Our starting design is a nanobody that lies across a largely helical surface of an integrase from Gammaproteobacteria. Its structure, and every structure and binding outcome that follows, is a computer prediction rather than a measurement.

The target: MKPLLLEIHRITNGYARKGGKDNRAQQQRRMLAFGEFCIAQGAHSLGQVGGKHVIRYYRSEPMAELSDRTREAHYYALKQLWKLAEKQGCPPKPFTAERRQLPKQNR

The starting nanobody: QVQLVESGGGSVQAGGSLRLSCAASGSISSMNFLGWYRQAPGKQRELVAAIDFHGVIYYADFVKGRFTISRDNAKNTVYLQMNSLKPEDTAVYYCKAIKLIEGSYLKAYRYWGQGTQVTVSS

This is the structural model for those sequences.
């Protein structure tokens, strides 16, 4: 497992287990999906991850295939990741279809 | 270069089941997106189901629990189990895979299968 994913697992496993609900486990899986994207962007640790990675993630081909509601679910998961990682502020919010010029034409 | 080949399509009556397969000529474990799409005549191609970067599964609203996407990395195959089929499900079904180009978020390798016809009679 790559170092960034191990770091995410380490700081989020306790959160994912609390309450025994699928919702928190699903949020952790979304955090890890974001981590995979960041690795593809050259990040090796959460310290190298910032708002630019989040914006790029929402615009990436895989994320652009998915609904606005799904992108919002990822945003909520990333807010929690920021908190657990003790990062300053909040991650950027996802765009709506009106504000984005790309990926609706992934044909 | 990865090739995707769909199979398992055919004709069934409403309420029936079909299992679609998408065999890849290369590893699917490295793909950032694996998905099934469909296109009915005169309509735009639409997403049916997908597995994302870390195995999170998504379904279109019209699926309503009737379809299940899965994958077998050892066989490099993606499946779509389709139950409780309706005439509205009649379409050509396509398998898609996306691999991001390292360092780019706007460019990707996109792989499509040739499609397999599903016809559901009332």
């Amino acid at each position: 497992m790559k170092p960034l994913l191990l770091e995410i697992h380490r700081i989020t496993n306790g959160y994912a287990r609390k309450g025994g609900k699928d919702n928190r486990a699903q949020q952790q899986r979304r955090m890890l999906a974001f981590g995979e994207f960041c690795i593809a962007q050259g990040a090796h640790s959460l310290g190298q991850v910032g708002g630019k990675h989040v914006i790029r993630y929402y615009r990436s081909e895989p994320m652009a295939e998915l609904s606005d509601r799904t992108r919002e679910a990822h945003y909520y998961a990333l807010k929690q990741l920021w908190k657990l990682a003790e990062k300053q502020g909040c991650p950027p919010k996802p765009f709506t279809a009106e504000r984005r010029q790309l990926p609706k034409q992934n044909r | 270069q990865v090739q995707l080949v769909e199979s398992g399509g055919g004709s069934v009556q409403a309420g029936g089941s079909l299992r679609l397969s998408c065999a890849a000529s290369g590893s699917i474990s490295s793909m950032n997106f694996l998905g099934w799409y469909r296109q009915a005549p005169g309509k735009q191609r639409e997403l049916v189901a997908a597995i994302d970067f870390h195995g999170v599964i998504y379904y279109a609203d019209f699926v309503k629990g009737r379809f299940t996407i899965s994958r077998d990395n050892a066989k490099n195959t993606v499946y779509l189990q389709m139950n409780s089929l309706k005439p509205e499900d009649t379409a050509v079904y396509y398998c898609k895979a996306i691999k991001l180009i390292e360092g780019s978020y706007l460019k990707a390798y996109r792989y499509w299968g040739q499609g397999t016809q599903v016809t559901v009679s009332s």

Numbering runs sequentially along each chain, without an antibody scheme. The nanobody's CDR2 loop covers target residues Arg29 to Phe37 and reaches Leu66, Thr70 and His74. CDR1 rests on target Pro62 and Glu65. CDR3 touches target Phe37, Ala40, Gln41, Arg56 and Arg59, while its Lys96 and Arg110 form salt bridges with target Glu65 and Glu61.

Each variant is built on the current lead and compared with it. Substitutions are always in the binder.

## Variant 1: CDR1 and CDR3

We begin with p.Phe33Tyr + p.Ser104Ala. Phe33 sits against target Pro62 and Glu65, and Ser104 has a backbone hydrogen bond to target Gln41. The predicted effect is negative, so we keep the starting design. The variant cannot be placed reliably on the target, which leaves the cause open.

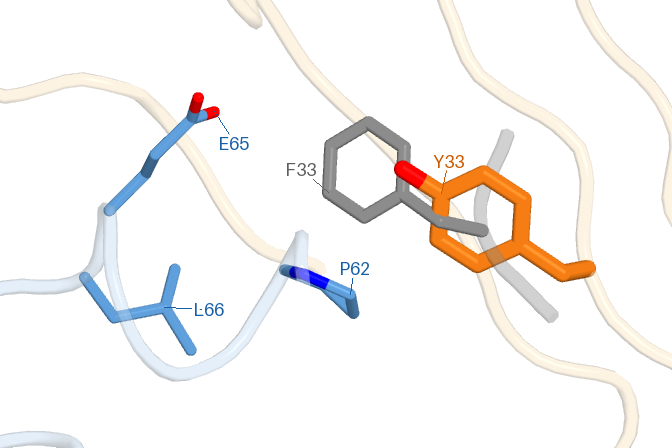
Here is p.Phe33Tyr beside target Pro62, Glu65 and Leu66, with the old side chain gray, the new one orange and target residues blue. In every panel, a dashed line is a polar contact in that particular model; only those that persist from model to model count as bonds in the text.

## Variant 2: neighbors in CDR2

Next comes p.Asp52Ile + p.Phe53Ser. Asp52 only grazes target Ala33, while Phe53 lies against target Glu36 and Phe37. The pair is predicted to be strongly advantageous and becomes the current lead.

Ile52 now meets target Leu66, Ser53 touches target Ala33 and Glu36, and binder Val56 gains target Arg30. Trading a charge for a hydrophobic contact plausibly helps, though neither substitution is tested alone.

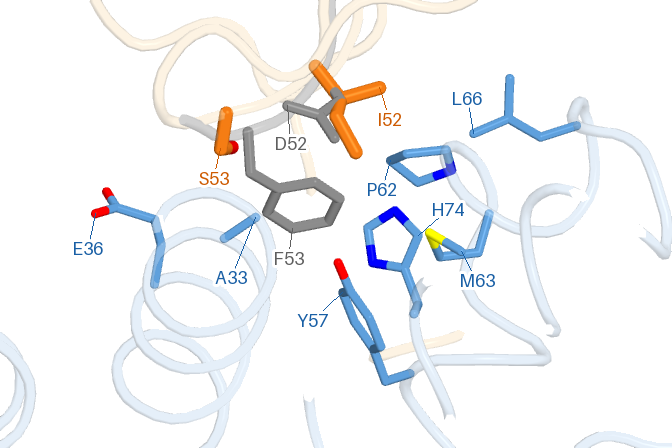
The substitutions p.Asp52Ile + p.Phe53Ser appear with target Ala33, Glu36 and Leu66.

## Variant 3: further along CDR2

In p.Val56Arg + p.Tyr58Phe, we replace a valine touching target Arg29 and Arg30, and a tyrosine touching target Leu66 and Thr70. The predicted effect is strongly negative, and both are dropped. No dependable pose emerges. An arginine beside the target's arginines could be repelled, but the lost hydroxyl may matter too.

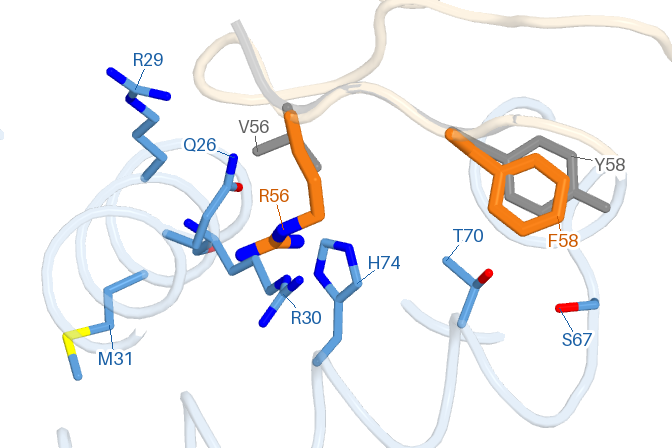
Laid onto the earlier design's pose, p.Val56Arg + p.Tyr58Phe is shown near target Arg29, Arg30, Thr70 and His74.

## Variant 4: positions 32 and 52

Now take p.Asn32Leu + p.Ile52Val. Asn32 brushes target Pro62, and Ile52 rests on target Leu66. This is predicted to be damaging, so the current lead stands.

Leu32 only skims target Glu36 and Pro62, and Val52 hardly reaches Leu66. The shorter side chain may weaken that hydrophobic contact, although the leucine could share responsibility.

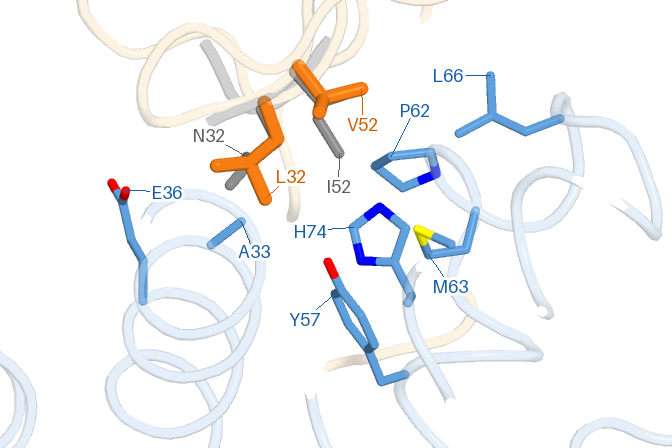
Target Glu36, Pro62 and Leu66 surround p.Asn32Leu + p.Ile52Val.

## Variant 5: position 32 alone

With p.Asn32His, we change only that asparagine at the edge of target Pro62. The predicted effect is positive, and we carry His32 forward.

The histidine makes just glancing contact with target Glu36 and Pro62. Binder Tyr58 gains a hydrogen bond to target His74, and binder Arg110 settles against target Glu61. But variant 4 makes those gains too, so the contacts do not readily explain the benefit.

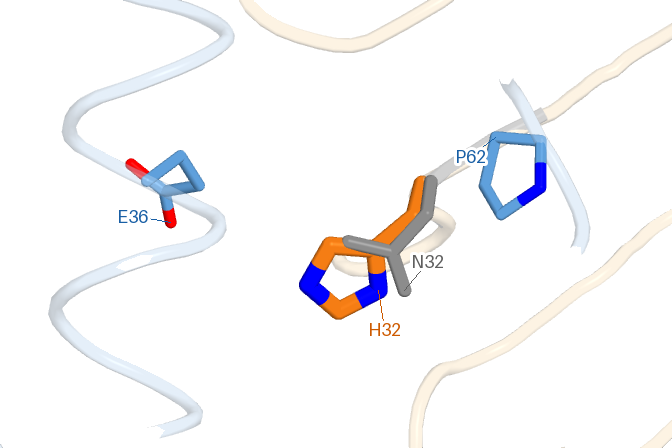
The substitution p.Asn32His is shown with target Glu36 and Pro62.

## Variant 6: two CDR3 positions

Consider p.Lys96His + p.Leu100Gln. Lys96 forms salt bridges with target Glu61 and Glu65, and Leu100 leans on target Phe37 and Pro62. The combination is predicted to be damaging and is set aside.

His96 has no lasting target contact, and Gln100 only brushes its surroundings. Histidine is shorter than lysine and mostly neutral, while glutamine is polar, so lost charge pairing and lost packing are both plausible causes.

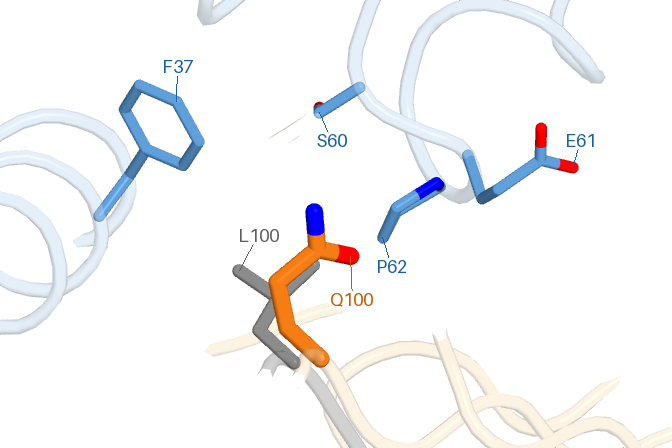
Here p.Leu100Gln appears among target Phe37, Ser60, Glu61 and Pro62.

## Variant 7: position 54 alone

The substitution p.His54Ile replaces a ring that touches target Leu5 and Leu32 and hydrogen-bonds to target Glu36. Its predicted effect is negative, and the histidine stays.

Ile54 keeps only Leu32, and binder Tyr58 loses its bond to target His74. Binder Ser53 picks up a hydrogen bond to Glu36, apparently without compensating. This site seems to favor a side chain that can both pack and hydrogen-bond.

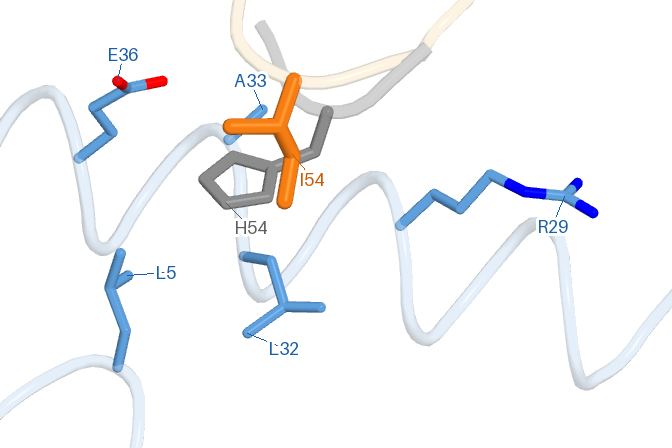
Target Leu5, Leu32 and Glu36 frame p.His54Ile.

## Variant 8: positions 54 and 106

In p.His54Tyr + p.Leu106Trp, the same histidine changes along with a leucine that has no stable target contact. The pair is predicted to be damaging, leaving the current lead in place.

Tyr54 lies against target Leu5, Leu32 and Glu36 but lacks the hydrogen bond, and Trp106 finds no steady partner. A ring alone may not be enough at 54, though the tryptophan clouds that reading.

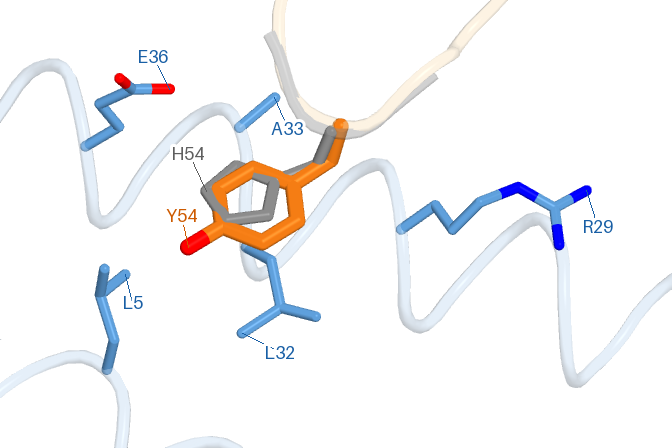
The substitution p.His54Tyr is drawn with target Leu5, Leu32 and Glu36.

## Variant 9: charges at 54 and 106

Then comes p.His54Arg + p.Leu106Asp, again replacing the histidine bonded to target Glu36 and the unengaged leucine. The predicted effect is negative, and neither is kept.

Arg54 touches target Leu32, Ala33 and Glu36, yet forms no salt bridge or hydrogen bond. Asp106 grazes target Glu61, a like charge. Either could account for the decline.

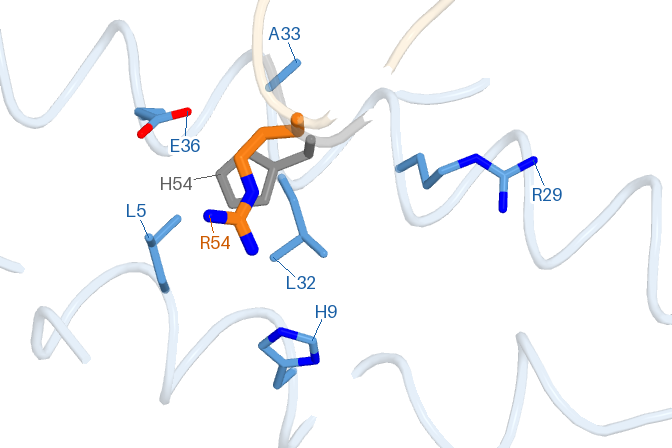
Here p.His54Arg sits near target Leu32, Ala33 and Glu36.

## Variant 10: positions 53 and 105

Now we have p.Ser53Phe + p.Tyr105Gly. Ser53 contacts target Ala33 and Glu36, and Tyr105 lies on target Phe37 and Arg56. The predicted effect is strongly positive, making this the current lead.

The restored Phe53 reaches further than it does in the starting design, touching target Ala33, Glu36, Phe37, Tyr57 and Pro62. Gly105 makes a backbone hydrogen bond to target Gln41, and binder Leu106 now covers target Phe37, Arg56, Arg59 and Ser60. Binder His54 adds a backbone bond to Glu36, while binder Tyr58 loses its bond to target His74. Removing the tyrosine may let the loops reseat, but we cannot divide the credit between the substitutions.

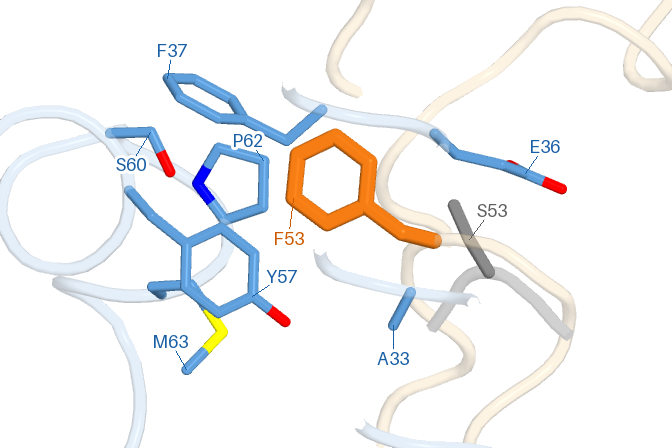
The substitution p.Ser53Phe is shown among target Ala33, Glu36, Phe37, Tyr57 and Pro62.

## Variant 11: two CDR2 aromatics

The pair p.Phe53Ile + p.Tyr58Trp alters that phenylalanine and the tyrosine on target Leu66 and Thr70. It is predicted to be highly damaging, and we leave it behind.

Trp58 keeps the tyrosine's partners and adds a hydrogen bond to Thr70. Ile53, however, retains only target Ala33 and Glu36, making its shorter reach the likelier cause.

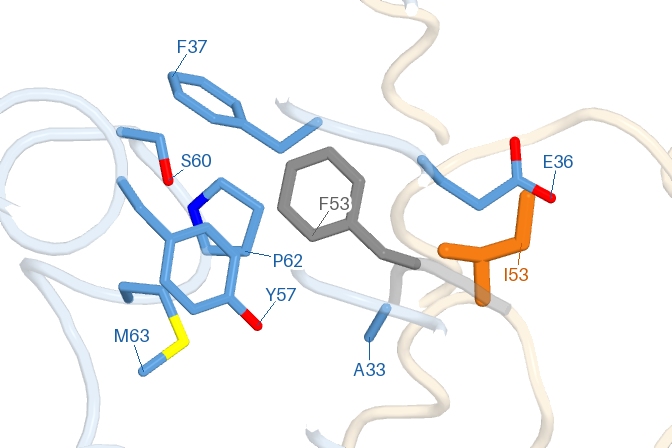
Target Ala33, Glu36, Phe37, Tyr57 and Pro62 are drawn around p.Phe53Ile.

## Variant 12: positions 58 and 106

In p.Tyr58Asp + p.Leu106Lys, we replace the tyrosine on target Leu66 and Thr70, and the leucine on target Phe37, Arg56, Arg59 and Ser60. The predicted effect is negative, so the current lead holds.

Asp58 keeps its neighbors and hydrogen-bonds to Thr70. Lys106 leaves the leucine's patch and only skims target Glu61, while binder Lys96 loses its bridge to that glutamate. Lysine probably suits an arginine-lined patch poorly, though the aspartate may also cost something.

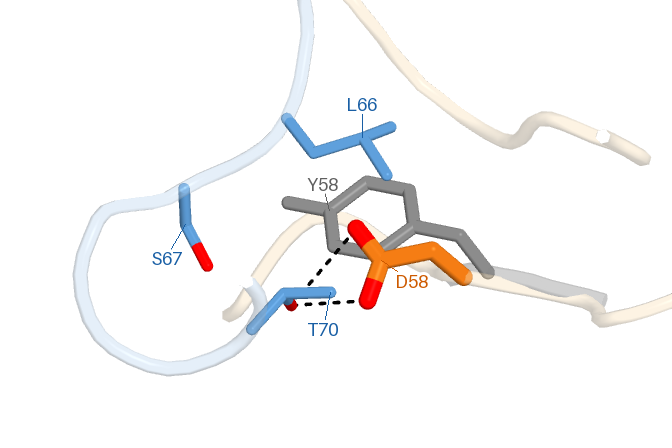
Here p.Tyr58Asp appears with target Leu66, Ser67 and Thr70.

## Variant 13: another charged pair

Next is p.His54Arg + p.Leu106Glu. His54 now touches target Leu32 and Ala33 and hydrogen-bonds to target Glu36, and Leu106 occupies the patch by target Phe37. A large negative effect is predicted, and both are discarded.

Arg54 merely rests against Glu36, Glu106 has no lasting contact, and binder Lys96 loses its bridge to target Glu65. Opposite charges are available near both positions, but neither newcomer pairs with them, so the lost packing and hydrogen bonds apparently go unreplaced.

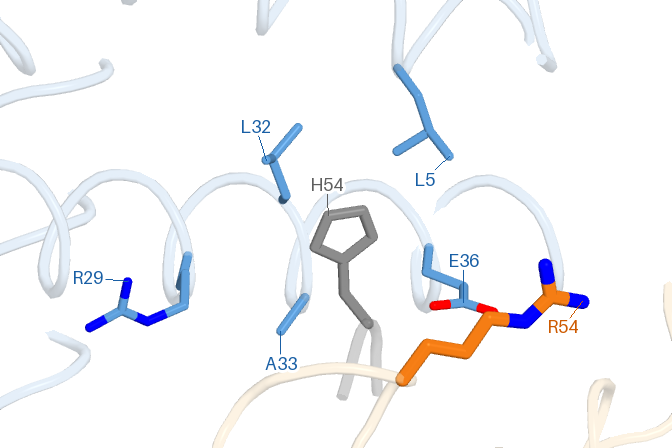
The substitution p.His54Arg is seen with target Leu32, Ala33 and Glu36.

## Variant 14: smaller residues in CDR3

With p.Ser104Gly + p.Leu106Ala, we trim a serine that brushes target Gln41 and Arg56, and the leucine against target Phe37. This is predicted to be damaging and goes no further.

Neither replacement holds a target contact, and binder Phe33 and Lys96 lose their packing and salt bridge with target Glu65. Alanine is uncharged, which suggests that leucine's bulk matters, although glycine could also loosen the loop.

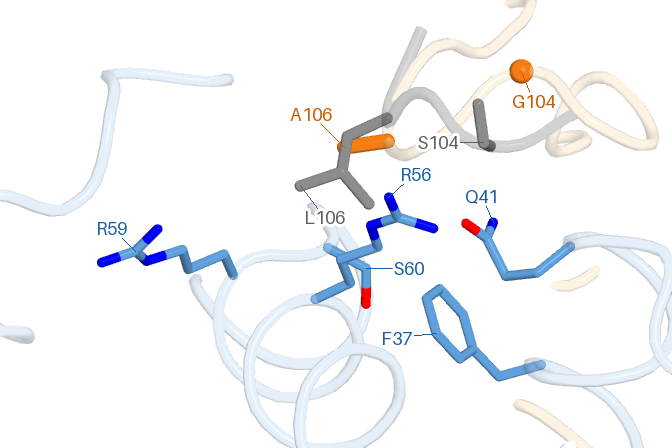
Target Phe37, Gln41, Arg56, Arg59 and Ser60 accompany p.Ser104Gly + p.Leu106Ala.

## Variant 15: two threonines

In p.Phe53Thr + p.Ile98Thr, the ring spanning target Ala33 to Pro62 changes along with an isoleucine on target Glu61 and Pro62. The predicted effect is negative, and the current lead remains.

Thr53 touches only target Glu36, Thr98 hydrogen-bonds to Glu61, and the nanobody shifts on the target. The new polar bond seems a poor exchange for the hydrophobic packing.

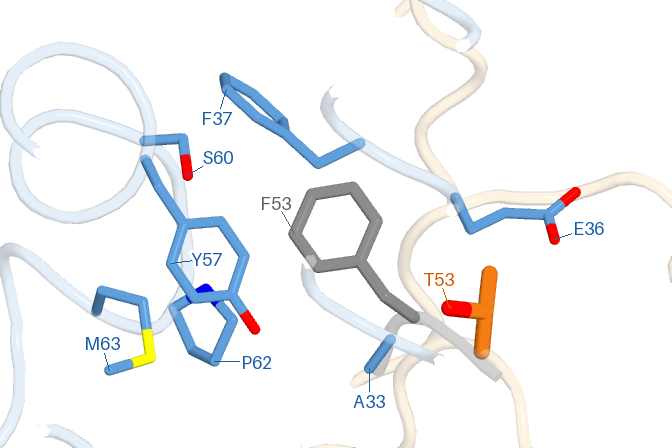
Here p.Phe53Thr is drawn with target Ala33, Glu36, Phe37 and Pro62.

## Variant 16: position 53 alone

Now p.Phe53Ile comes by itself, replacing the ring against target Ala33, Glu36, Phe37, Tyr57 and Pro62. It is predicted to be highly damaging, so Phe53 stays.

Ile53 misses Phe37, Tyr57 and Pro62, and binder His54 loses its backbone bond to Glu36. This substitution alone could therefore explain variant 11. Hydrophobicity seems insufficient here without the ring's shape and reach.

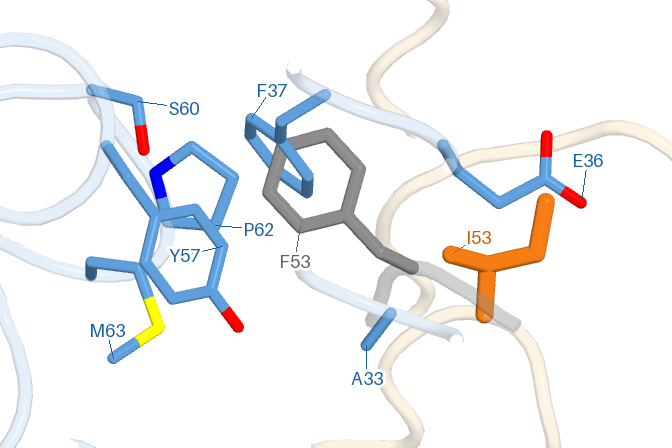
The single substitution p.Phe53Ile appears beside target Ala33, Glu36, Phe37, Tyr57 and Pro62.

## Variant 17: larger residues in CDR2

The pair p.Phe53Tyr + p.Val56Trp adds a hydroxyl to that same ring and replaces the valine on target Arg29. The predicted effect is negative, and we keep the current lead.

Tyr53 retains the ring's contacts, adds target Met63 and hydrogen-bonds to target Ser60. Trp56 moves to target Leu66, Thr70 and His74. Yet binder His54 loses its backbone bond to target Glu36, and binder Phe33 leaves target Glu65. The added bulk may unsettle other contacts, though we cannot say which substitution is responsible.

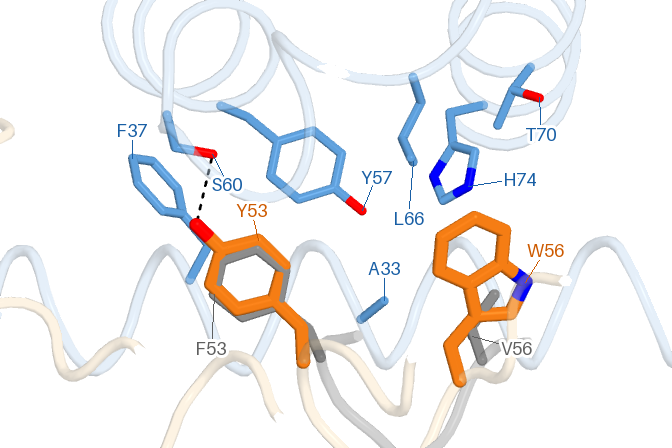
Target Tyr57, Ser60, Leu66, Thr70 and His74 are shown with p.Phe53Tyr + p.Val56Trp.

## The resulting design

The best design overall is variant 10, which differs from the start by p.Asn32His + p.Asp52Ile + p.Tyr105Gly. Its interface is modelled with confidence, and its predicted binding is far better than the starting design's.

Its sequence: QVQLVESGGGSVQAGGSLRLSCAASGSISSMHFLGWYRQAPGKQRELVAAIIFHGVIYYADFVKGRFTISRDNAKNTVYLQMNSLKPEDTAVYYCKAIKLIEGSGLKAYRYWGQGTQVTVSS

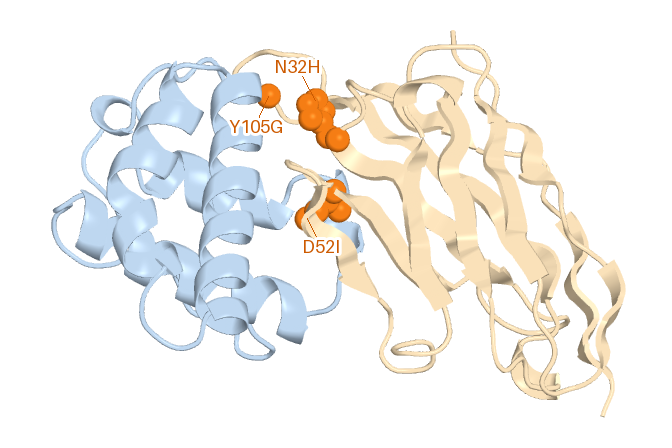
The whole complex shows the target in pale blue and the binder in pale orange, with side chains that differ from the start as orange spheres.

So what does this target want? The predictions favor phenylalanine at binder position 53, reaching target Phe37, Tyr57 and Pro62, and histidine at 54, packing on target Leu32 and hydrogen-bonding to Glu36. Histidine is also favored at 32, for unclear reasons.

With less certainty, because these positions change only in pairs, they favor isoleucine at binder 52 against target Leu66, and glycine at 105 with leucine at 106 on the target's Phe37 and Arg56 patch. They also favor keeping hydrophobic residues at 33, 98 and 100, valine at 56, tyrosine at 58, and Lys96 facing target Glu61 and Glu65. Binder Arg110 pairs with Glu61 too, but is never varied.

In this final arrangement, the predictions argue against smaller side chains at 53, charged or tiny ones at 106, bulky ones at 56, and any replacement that gives up His54's hydrogen bonding.